The starting design is a nanobody modelled against the acyl carrier protein of Mycobacteroides, where it sits on a mostly helical surface. Every effect on binding described here, like every structure, is a computed prediction and not a measurement.

Target sequence: MNSGNGTVHGVHEIIRGLAPLRRDEIATTDRIIDDLGYDSVRAVELCVVLEMEFELRPITETEAIGMRTVGDVVGLVLERIASSSNDECLS

Starting design: QVQLVESGGGLVQAGDSLRLSCAASGRTDTFLWLGWFRQAPGKERERVASINSVIGSIDYADSVKGRFTISRDNAKRTLYLQMNTLKPEDTAVYYCAAVSESTRAYWGQGTQVTVSS

Here is the predicted structure of the unmutated complex.
């Protein structure tokens, strides 16, 4: 399912489910490392699960480094989905 | 390391059923994600069905909803795809895939499914 609301919810649930410091709720401002306790191994797991779940092209190391907050992760996934579906033919 | 081996493919007629199996061998890992993909000649690989253990969800491509059912048997370390009411457009190589806690995606070698009209 690729609706924007369903995608955001799915990304949130995957982040929460993999987080070493589990919370009942997470916020878009929560930091992946500092607030949710991710280390480098868990961050790679997050990327691979997102890639498989949402059929994304591989997330690069540079992109992964830029995923500092929950909101950054959501934004990356939504941007990749939107890019693949509509604006590729403008150039 | 983990190896995935598919079986159960073959040539069938439209309307028939097939059950694919994917056996995991090697070191025992917890799988975060399990799924089936397919690739028809000249087409991109597409996800058919998945079990996301991180969030406890099962998902299907629209083209197979109501006809295909994914399931797993943890004791046998086996993933299944029950394919009912097969159509010629289901013809493809079917691959199983898994993501383990070791942060690696594993892929099977693929099994051919051919549906004749």
């Amino acid at each position: 399912m690729n609706s924007g609301n369903g995608t955001v919810h799915g990304v949130h649930e995957i982040i929460r489910g993999l987080a070493p410091l589990r919370r009942d709720e997470i916020a878009t401002t929560d930091r992946i490392i500092d607030d949710l306790g991710y280390d480098s191994v868990r961050a790679v797991e997050l990327c691979v699960v997102l890639e498989m779940e949402f059929e994304l092209r591989p997330i690069t190391e540079t992109e992964a480094i830029g995923m500092r907050t929950v909101g950054d992760v959501v934004g990356l996934v939504l941007e990749r989905i939107a890019s693949s579906s509509n604006d590729e033919c403008l150039s | 390391q983990v190896q995935l081996v598919e079986s159960g493919g073959g040539l069938v007629q439209a309307g028939d059923s097939l059950r694919l199996s994917c056996a995991a061998s090697g070191r025992t890992d917890t799988f975060l994600w399990l799924g089936w993909f397919r690739q028809a000649p000249g087409k991109e690989r597409e996800r058919v069905a998945s079990i996301n253990s991180v969030i406890g969800s099962i998902d299907y491509a629209d083209s197979v909803k109501g006809r295909f059912t994914i399931s797993r048997d943890n004791a046998k370390r086996t993933l299944y795809l029950q394919m009912n009411t097969l159509k010629p457009e289901d013809t493809a190589v079917y691959y199983c895939a898994a993501v383990s806690e070791s942060t690696r995606a594993y892929w099977g070698q693929g099994t051919q499914v051919t549906v004749s009209s």

Numbering is sequential along each chain and follows no antibody scheme. In the binder's CDR1, L32 rests on target L18, E45 and V49, while W33 lies against target M52 and hydrogen-bonds to E53. In CDR2, N52 also hydrogen-bonds to target E53, and D59 brings a like charge near it. Binder V54 covers target I14, G17 and L18, and binder I55 meets target E13 and I14.

In CDR3, V99 contacts target V48 and M52, and T103 contacts target V41, V44 and E45. Framework residues F37 and W107 lean on target M52, and framework R47 holds target E55 through a backbone hydrogen bond and a salt bridge. This design is the initial running best.

The W33L+V54L+V99F mutations severely compromise predicted affinity for the target. The candidate has no reliable placement, so its contacts are unknown. Leucine cannot make the hydrogen bond that binder W33 gives target E53, and phenylalanine may crowd target V48 and M52, but these effects cannot be separated.

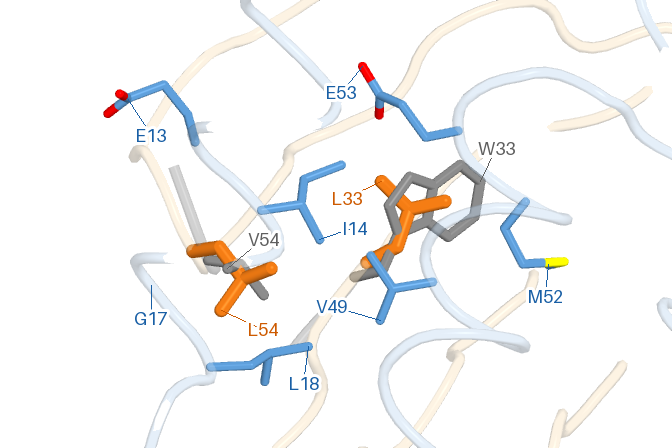
V54L and W33L overlaid on the earlier pose, with old side chains gray, new ones orange and target residues, including I14, L18, M52 and E53, blue. In every panel, a dashed line is a polar contact in that particular model; only those that persist from model to model count as bonds in the text.

Next is I55V+V99E+T103I; binding to the target drops sharply, per model. No convincing complex forms. One plausible cause is the carboxylate at binder position 99, where valine had been lying against the nonpolar target V48 and M52.

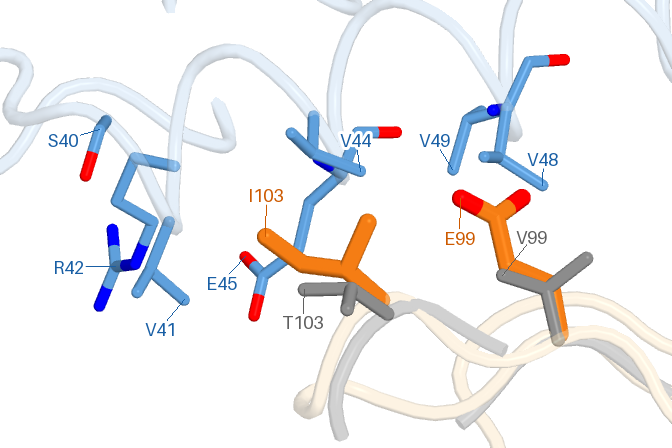
T103I and V99E overlaid on the earlier pose, near target V41, V44, E45 and V48.

Our model suggests that W33S+S50T+T103Q greatly hinders recognition of the target. The binder's position becomes uncertain. Serine removes the ring that covered target M52, and glutamine puts a longer polar chain beside target V41 and V44. Either could matter, as could the change at binder S50, which only grazed target E53.

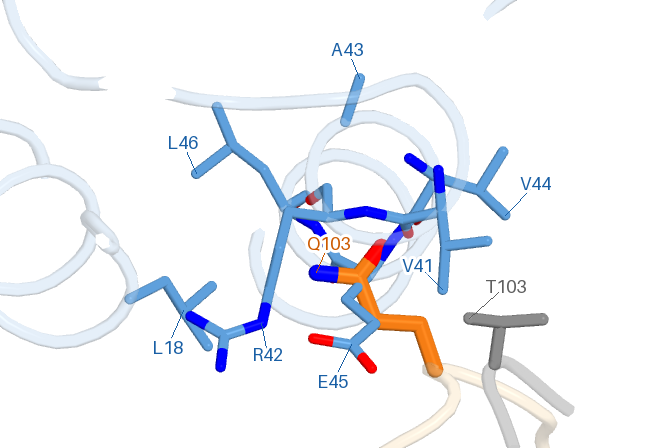
T103Q overlaid on the earlier pose, near target V41, V44 and E45.

E101D appears to improve predicted binding to the target. Binder residue 101 only brushes target E45 before and after, so the contacts do not explain the gain. A shorter acid might ease repulsion from that glutamate or favor the loop's bound shape. E101D is carried forward in the running best.

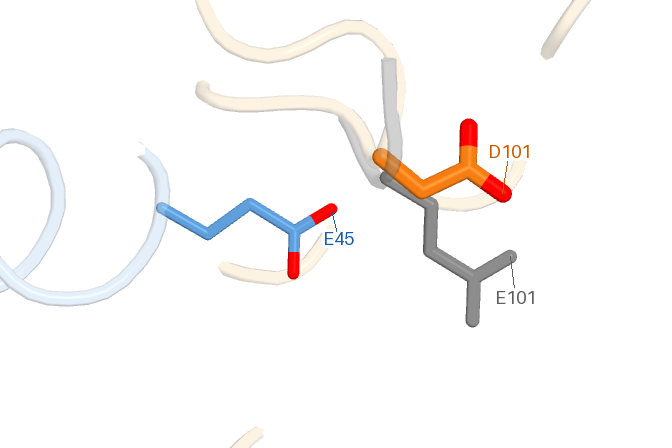
E101D beside target E45.

With L32I+D101N+T103R, binding is expected to fall far below that of the running best. The model finds no dependable arrangement. Arginine might seem suited to an acidic target, but binder T103 was touching the hydrophobic target V41 and V44. Isoleucine's different branching may also disturb the fit at binder position 32.

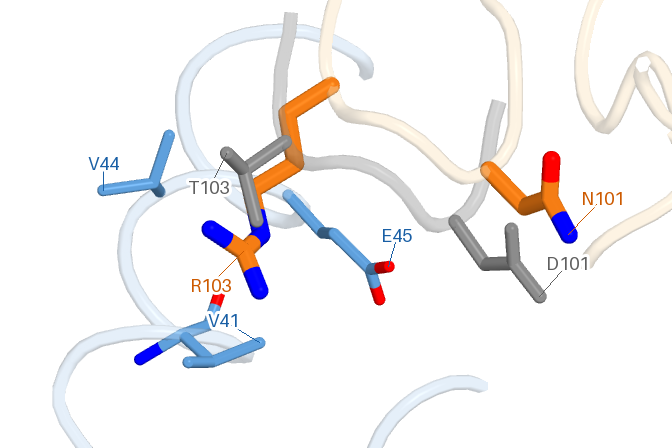
T103R and D101N with target V41, V44 and E45.

The T103S mutation compromises predicted affinity for the target. Threonine sat against target V41 and V44, whereas serine only skims them, which suggests that the missing methyl group supplies useful packing. The salt bridge from binder R47 to target E55 also disappears. The running best keeps T103.

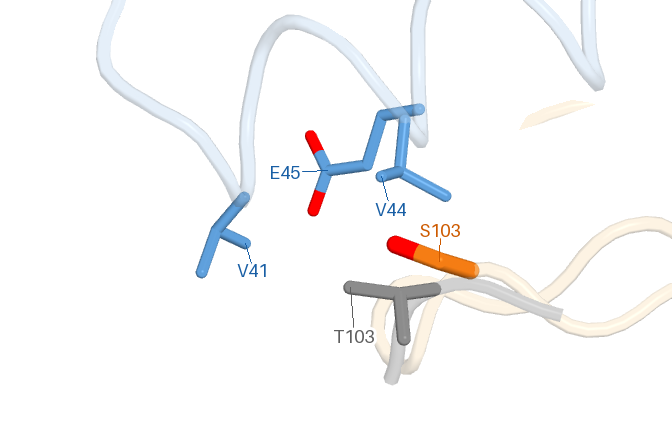
T103S with target V41, V44 and E45.

The next candidate is S53L+V54I+S100G; binding to the target rises substantially, per model. Binder I54 meets target I14, G17, L18 and V49, as valine did in the running best, and its extra carbon may fill that hydrophobic patch better. Binder residue 53 still makes no lasting contact, and G100 lightly touches target E45.

Elsewhere, binder V99 gains contact with target V49, perhaps because the neighboring glycine lets CDR3 adjust. Binder R47 loses its salt bridge to target E55, so that pairing seems dispensable. No single mutation can take the credit, and all three are carried forward with E101D.

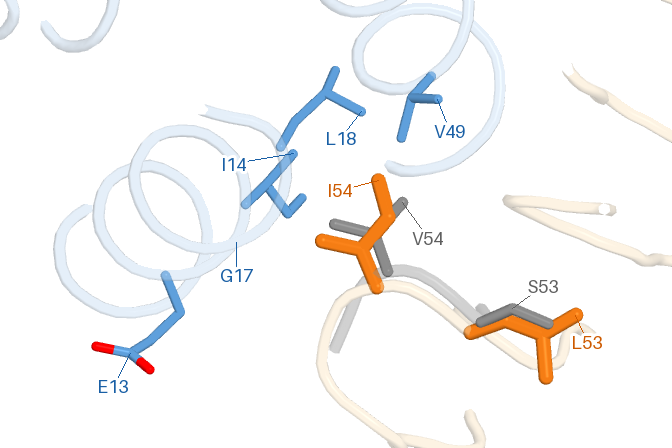
V54I and S53L with target I14, G17, L18 and V49.

Our model suggests that L32F+N52Y+R104L strongly hinders recognition of the target. It cannot place this candidate with confidence. Aromatic rings may be too large both where binder L32 nestled against target L18 and V49 and where binder N52 bonded to target E53. Binder R104 had only marginal contact with target V48.

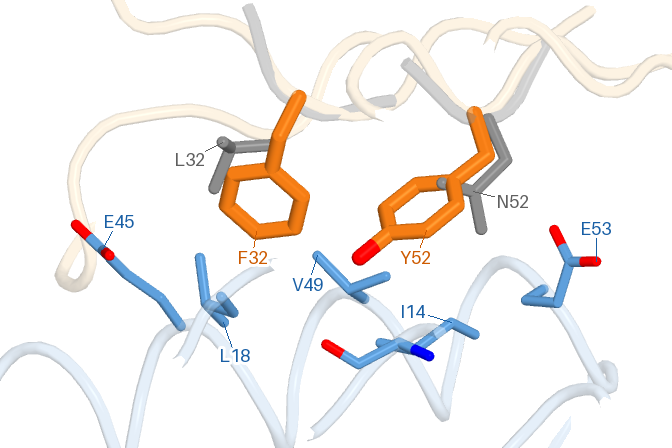
N52Y and L32F overlaid on the earlier pose, near target L18, V49 and E53.

L32K+I54M+A105W appears to impair modelled binding badly. The binder adopts a different pose. Its residue 32 leaves target L18, E45 and V49 for M52, while its residue 105 moves from target M52 to E45, V48 and V49. Binder M54 keeps none of isoleucine's steady contacts. A new charge and a bulky ring may together displace the original hydrophobic fit.

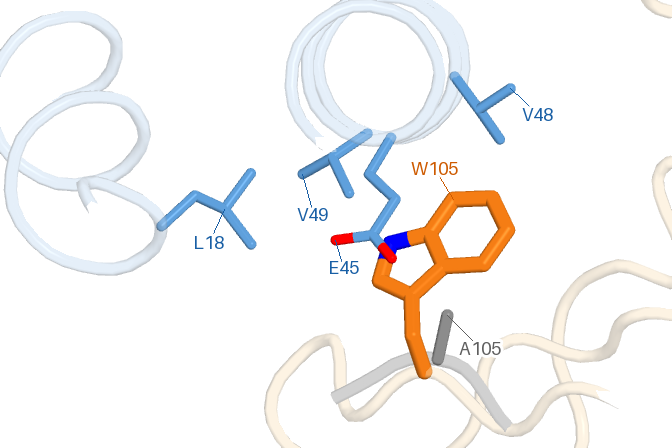
A105W with target L18, E45, V48 and V49, the old binder overlaid on the new pose.

Once I54S+V99F+S102P is considered, binding is expected to decrease greatly relative to the running best. No trustworthy pose emerges. Serine probably leaves target I14 and L18 poorly covered, phenylalanine may not fit against target V48 and V49, and proline could constrain CDR3.

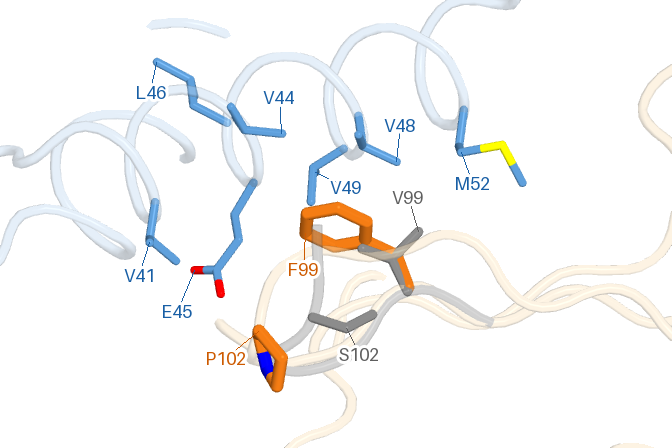
V99F and S102P overlaid on the earlier pose, near target E45, V48, V49 and M52.

The N52D mutation severely compromises computed affinity for the target. This change alone leaves the binder without a well-defined position. Asparagine's amide can donate a hydrogen bond to target E53. Aspartate has nearly the same shape but lacks that donor and faces the glutamate with a like charge, so the loss most likely comes from chemistry and not size.

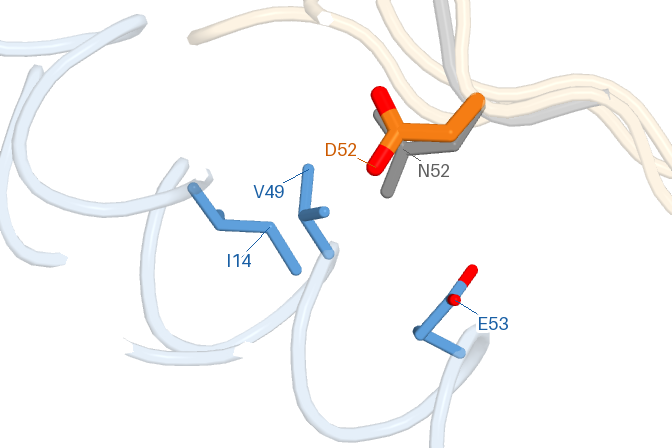
N52D overlaid on the earlier pose, near target I14, V49 and E53.

Then comes L32F+S50I+G100S; binding to the target drops steeply, per model. The complex is too uncertain to read new contacts from. Phenylalanine may overfill the space binder L32 occupied, isoleucine adds nonpolar bulk near target E53, and serine takes away glycine's backbone freedom.

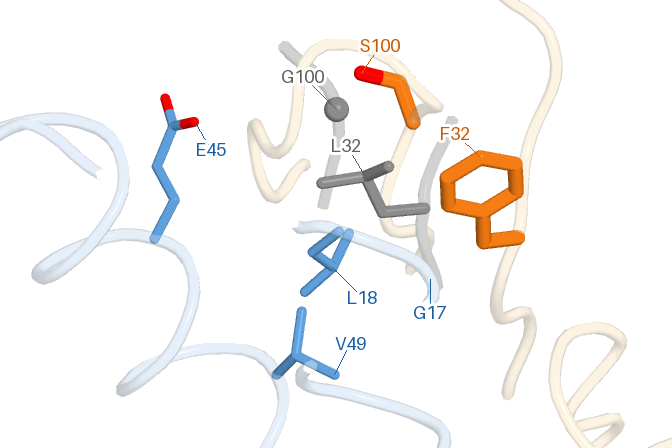
L32F and G100S with target G17, L18, E45 and V49.

Our model suggests that I54F+I55R+D59G greatly hinders recognition of the target. No clear binding mode remains. Adding a base and removing an acid should complement the target's charge, but any benefit is apparently outweighed, perhaps by replacing the isoleucines that both lay against target I14.

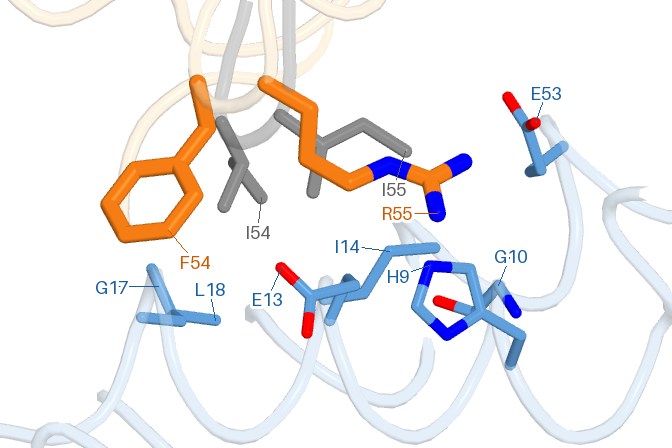
I54F and I55R overlaid on the earlier pose, near target E13, I14, G17 and L18.

W33F+I54V+S57R appears to impair predicted binding heavily. Binder F33 still lies against target M52 and E53, but without the indole NH it loses the hydrogen bond. Binder V54 falls short of target V49, and binder R57 finds no steady partner where serine had brushed target E53. Binder V99 also shifts from target V49 to M52. A new hydrogen bond from binder R47 to the backbone of target E53 evidently does not compensate.

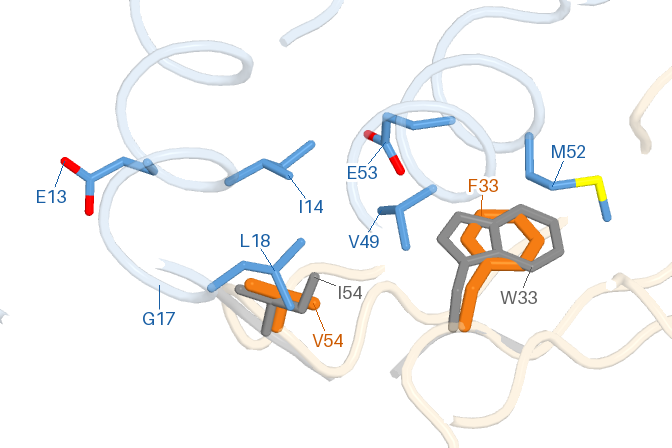
I54V and W33F with target I14, L18, V49, M52 and E53.

For L53S+I54V+D101E, binding is expected to be far weaker than in the running best. Binder residues 54 and 99 both lose target V49, although binder T103 regains target V41. Binder residue 53 stays out of steady contact and 101 remains peripheral. This candidate differs from the start only by S100G, so that glycine alone cannot sustain the earlier gains.

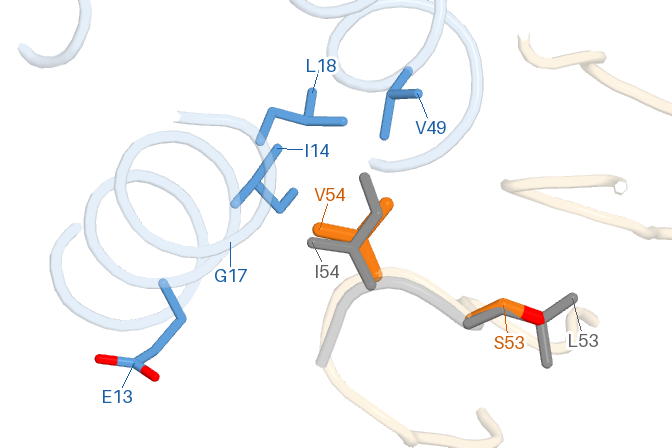
I54V and L53S with target I14, G17, L18 and V49.

The V99I+D101E+T103N mutations sharply compromise predicted affinity for the target. The model settles on no credible pose. The candidate undoes the favorable E101D, adds bulk against target V48 and V49, and offers an amide to the nonpolar target V44. Any of these could contribute.

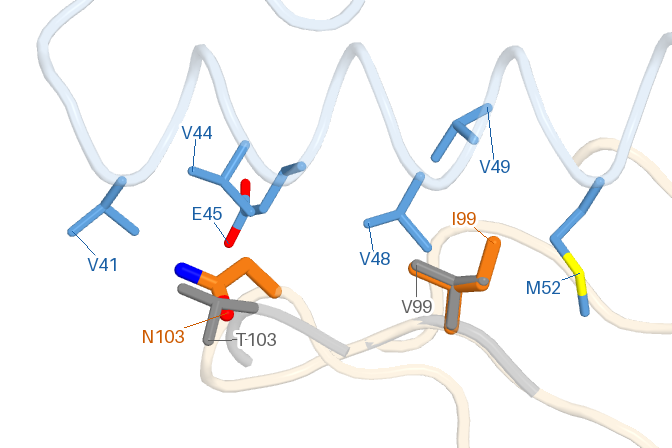
V99I and T103N with target V44, V48, V49 and M52.

Next is T103V; binding to the target holds about steady, per model. Valine rests on target V44 just as threonine does. Together with the T103S result, this suggests that the small branched shape matters more than the hydroxyl. The mutation is not carried forward.

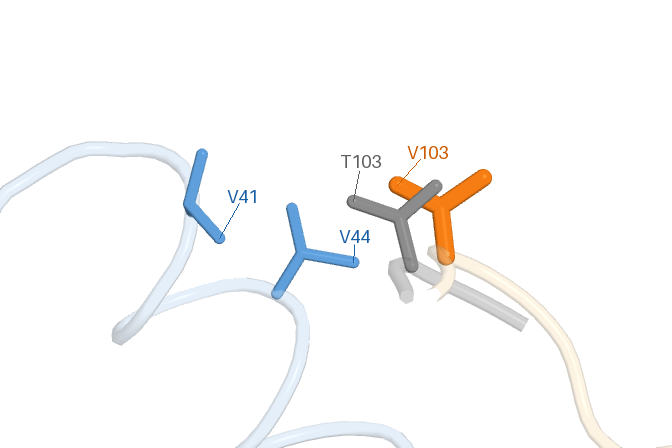
T103V with target V41 and V44.

Our model suggests that L32F+W33F+S102N strongly hinders recognition of the target. The candidate's placement is unresolved. It enlarges the side chain facing target L18 and V49 and removes a hydrogen-bond donor to target E53. Both seem likelier causes than the change at binder S102, which scarcely reached target E45.

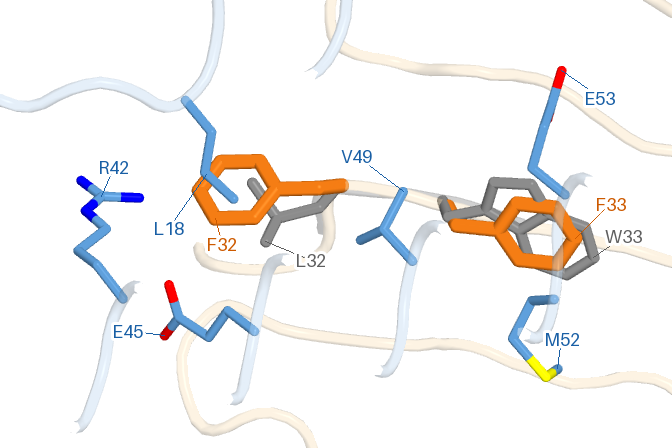
W33F and L32F overlaid on the earlier pose, near target L18, V49, M52 and E53.

L32F+S50Q+V99A appears to impair computed binding severely. There is no dependable complex to inspect, though alanine would offer less surface to target V48 and V49 than binder V99 did. Every candidate containing L32F fares poorly, but that mutation never occurs alone, so its role remains an inference.

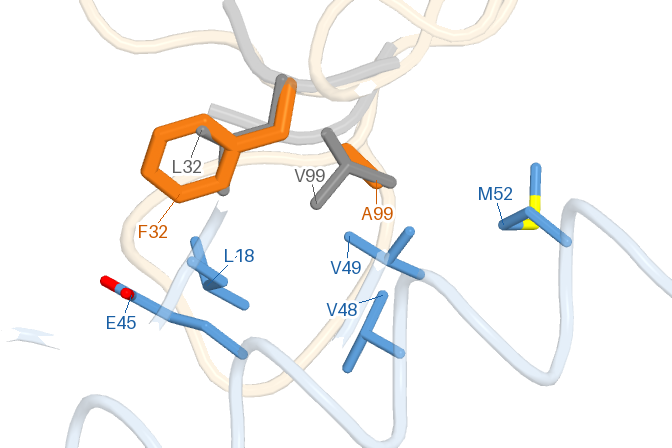
L32F and V99A with target L18, E45, V48 and V49.

The overall best is the starting design with S53L+V54I+S100G+E101D. It is predicted to bind far better than the start, with moderate confidence in the modelled interface.

Final design: QVQLVESGGGLVQAGDSLRLSCAASGRTDTFLWLGWFRQAPGKERERVASINLIIGSIDYADSVKGRFTISRDNAKRTLYLQMNTLKPEDTAVYYCAAVGDSTRAYWGQGTQVTVSS

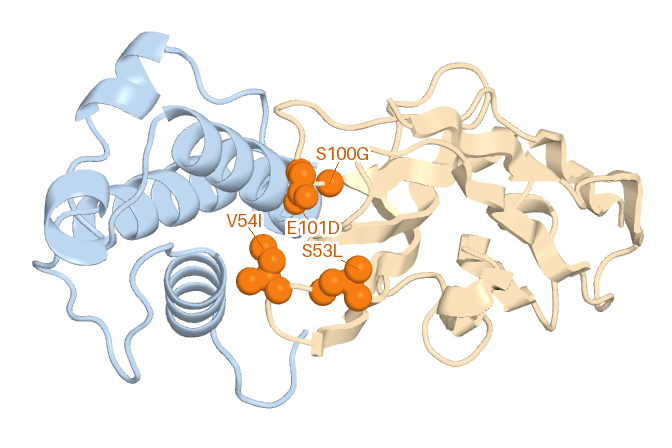
The whole final complex, with the target pale blue, the binder pale orange and the side chains that differ from the start as orange spheres.

The predictions favor a binder that covers the target's hydrophobic helical surface with closely fitting aliphatic side chains. Binder L32, I54 and V99 converge on target V49 and between them also cover target I14, G17, L18 and V48, while binder I55 extends the patch to target E13. Binder position 103 suits a small branched residue, threonine or valine, against target V44. Target M52 is surrounded by binder W33, F37, A105 and W107.

At target E53, the predictions favor hydrogen-bond donors. The evidence is clearest for binder N52 and suggestive for W33. Binder R47 keeps its backbone hydrogen bond with target E55, though the salt bridge appears optional. At the edge of the site, binder position 101 does better with aspartate than glutamate, while binder L53 and G100 are supported only as part of a set with I54.

The clearest things to avoid in the binder are aspartate at 52 and serine at 103. Candidates with aromatic or charged residues at 32 or 99, serine or phenylalanine at 54, or a replacement for W33 are also predicted to bind much worse, although those mutations only ever appear alongside others.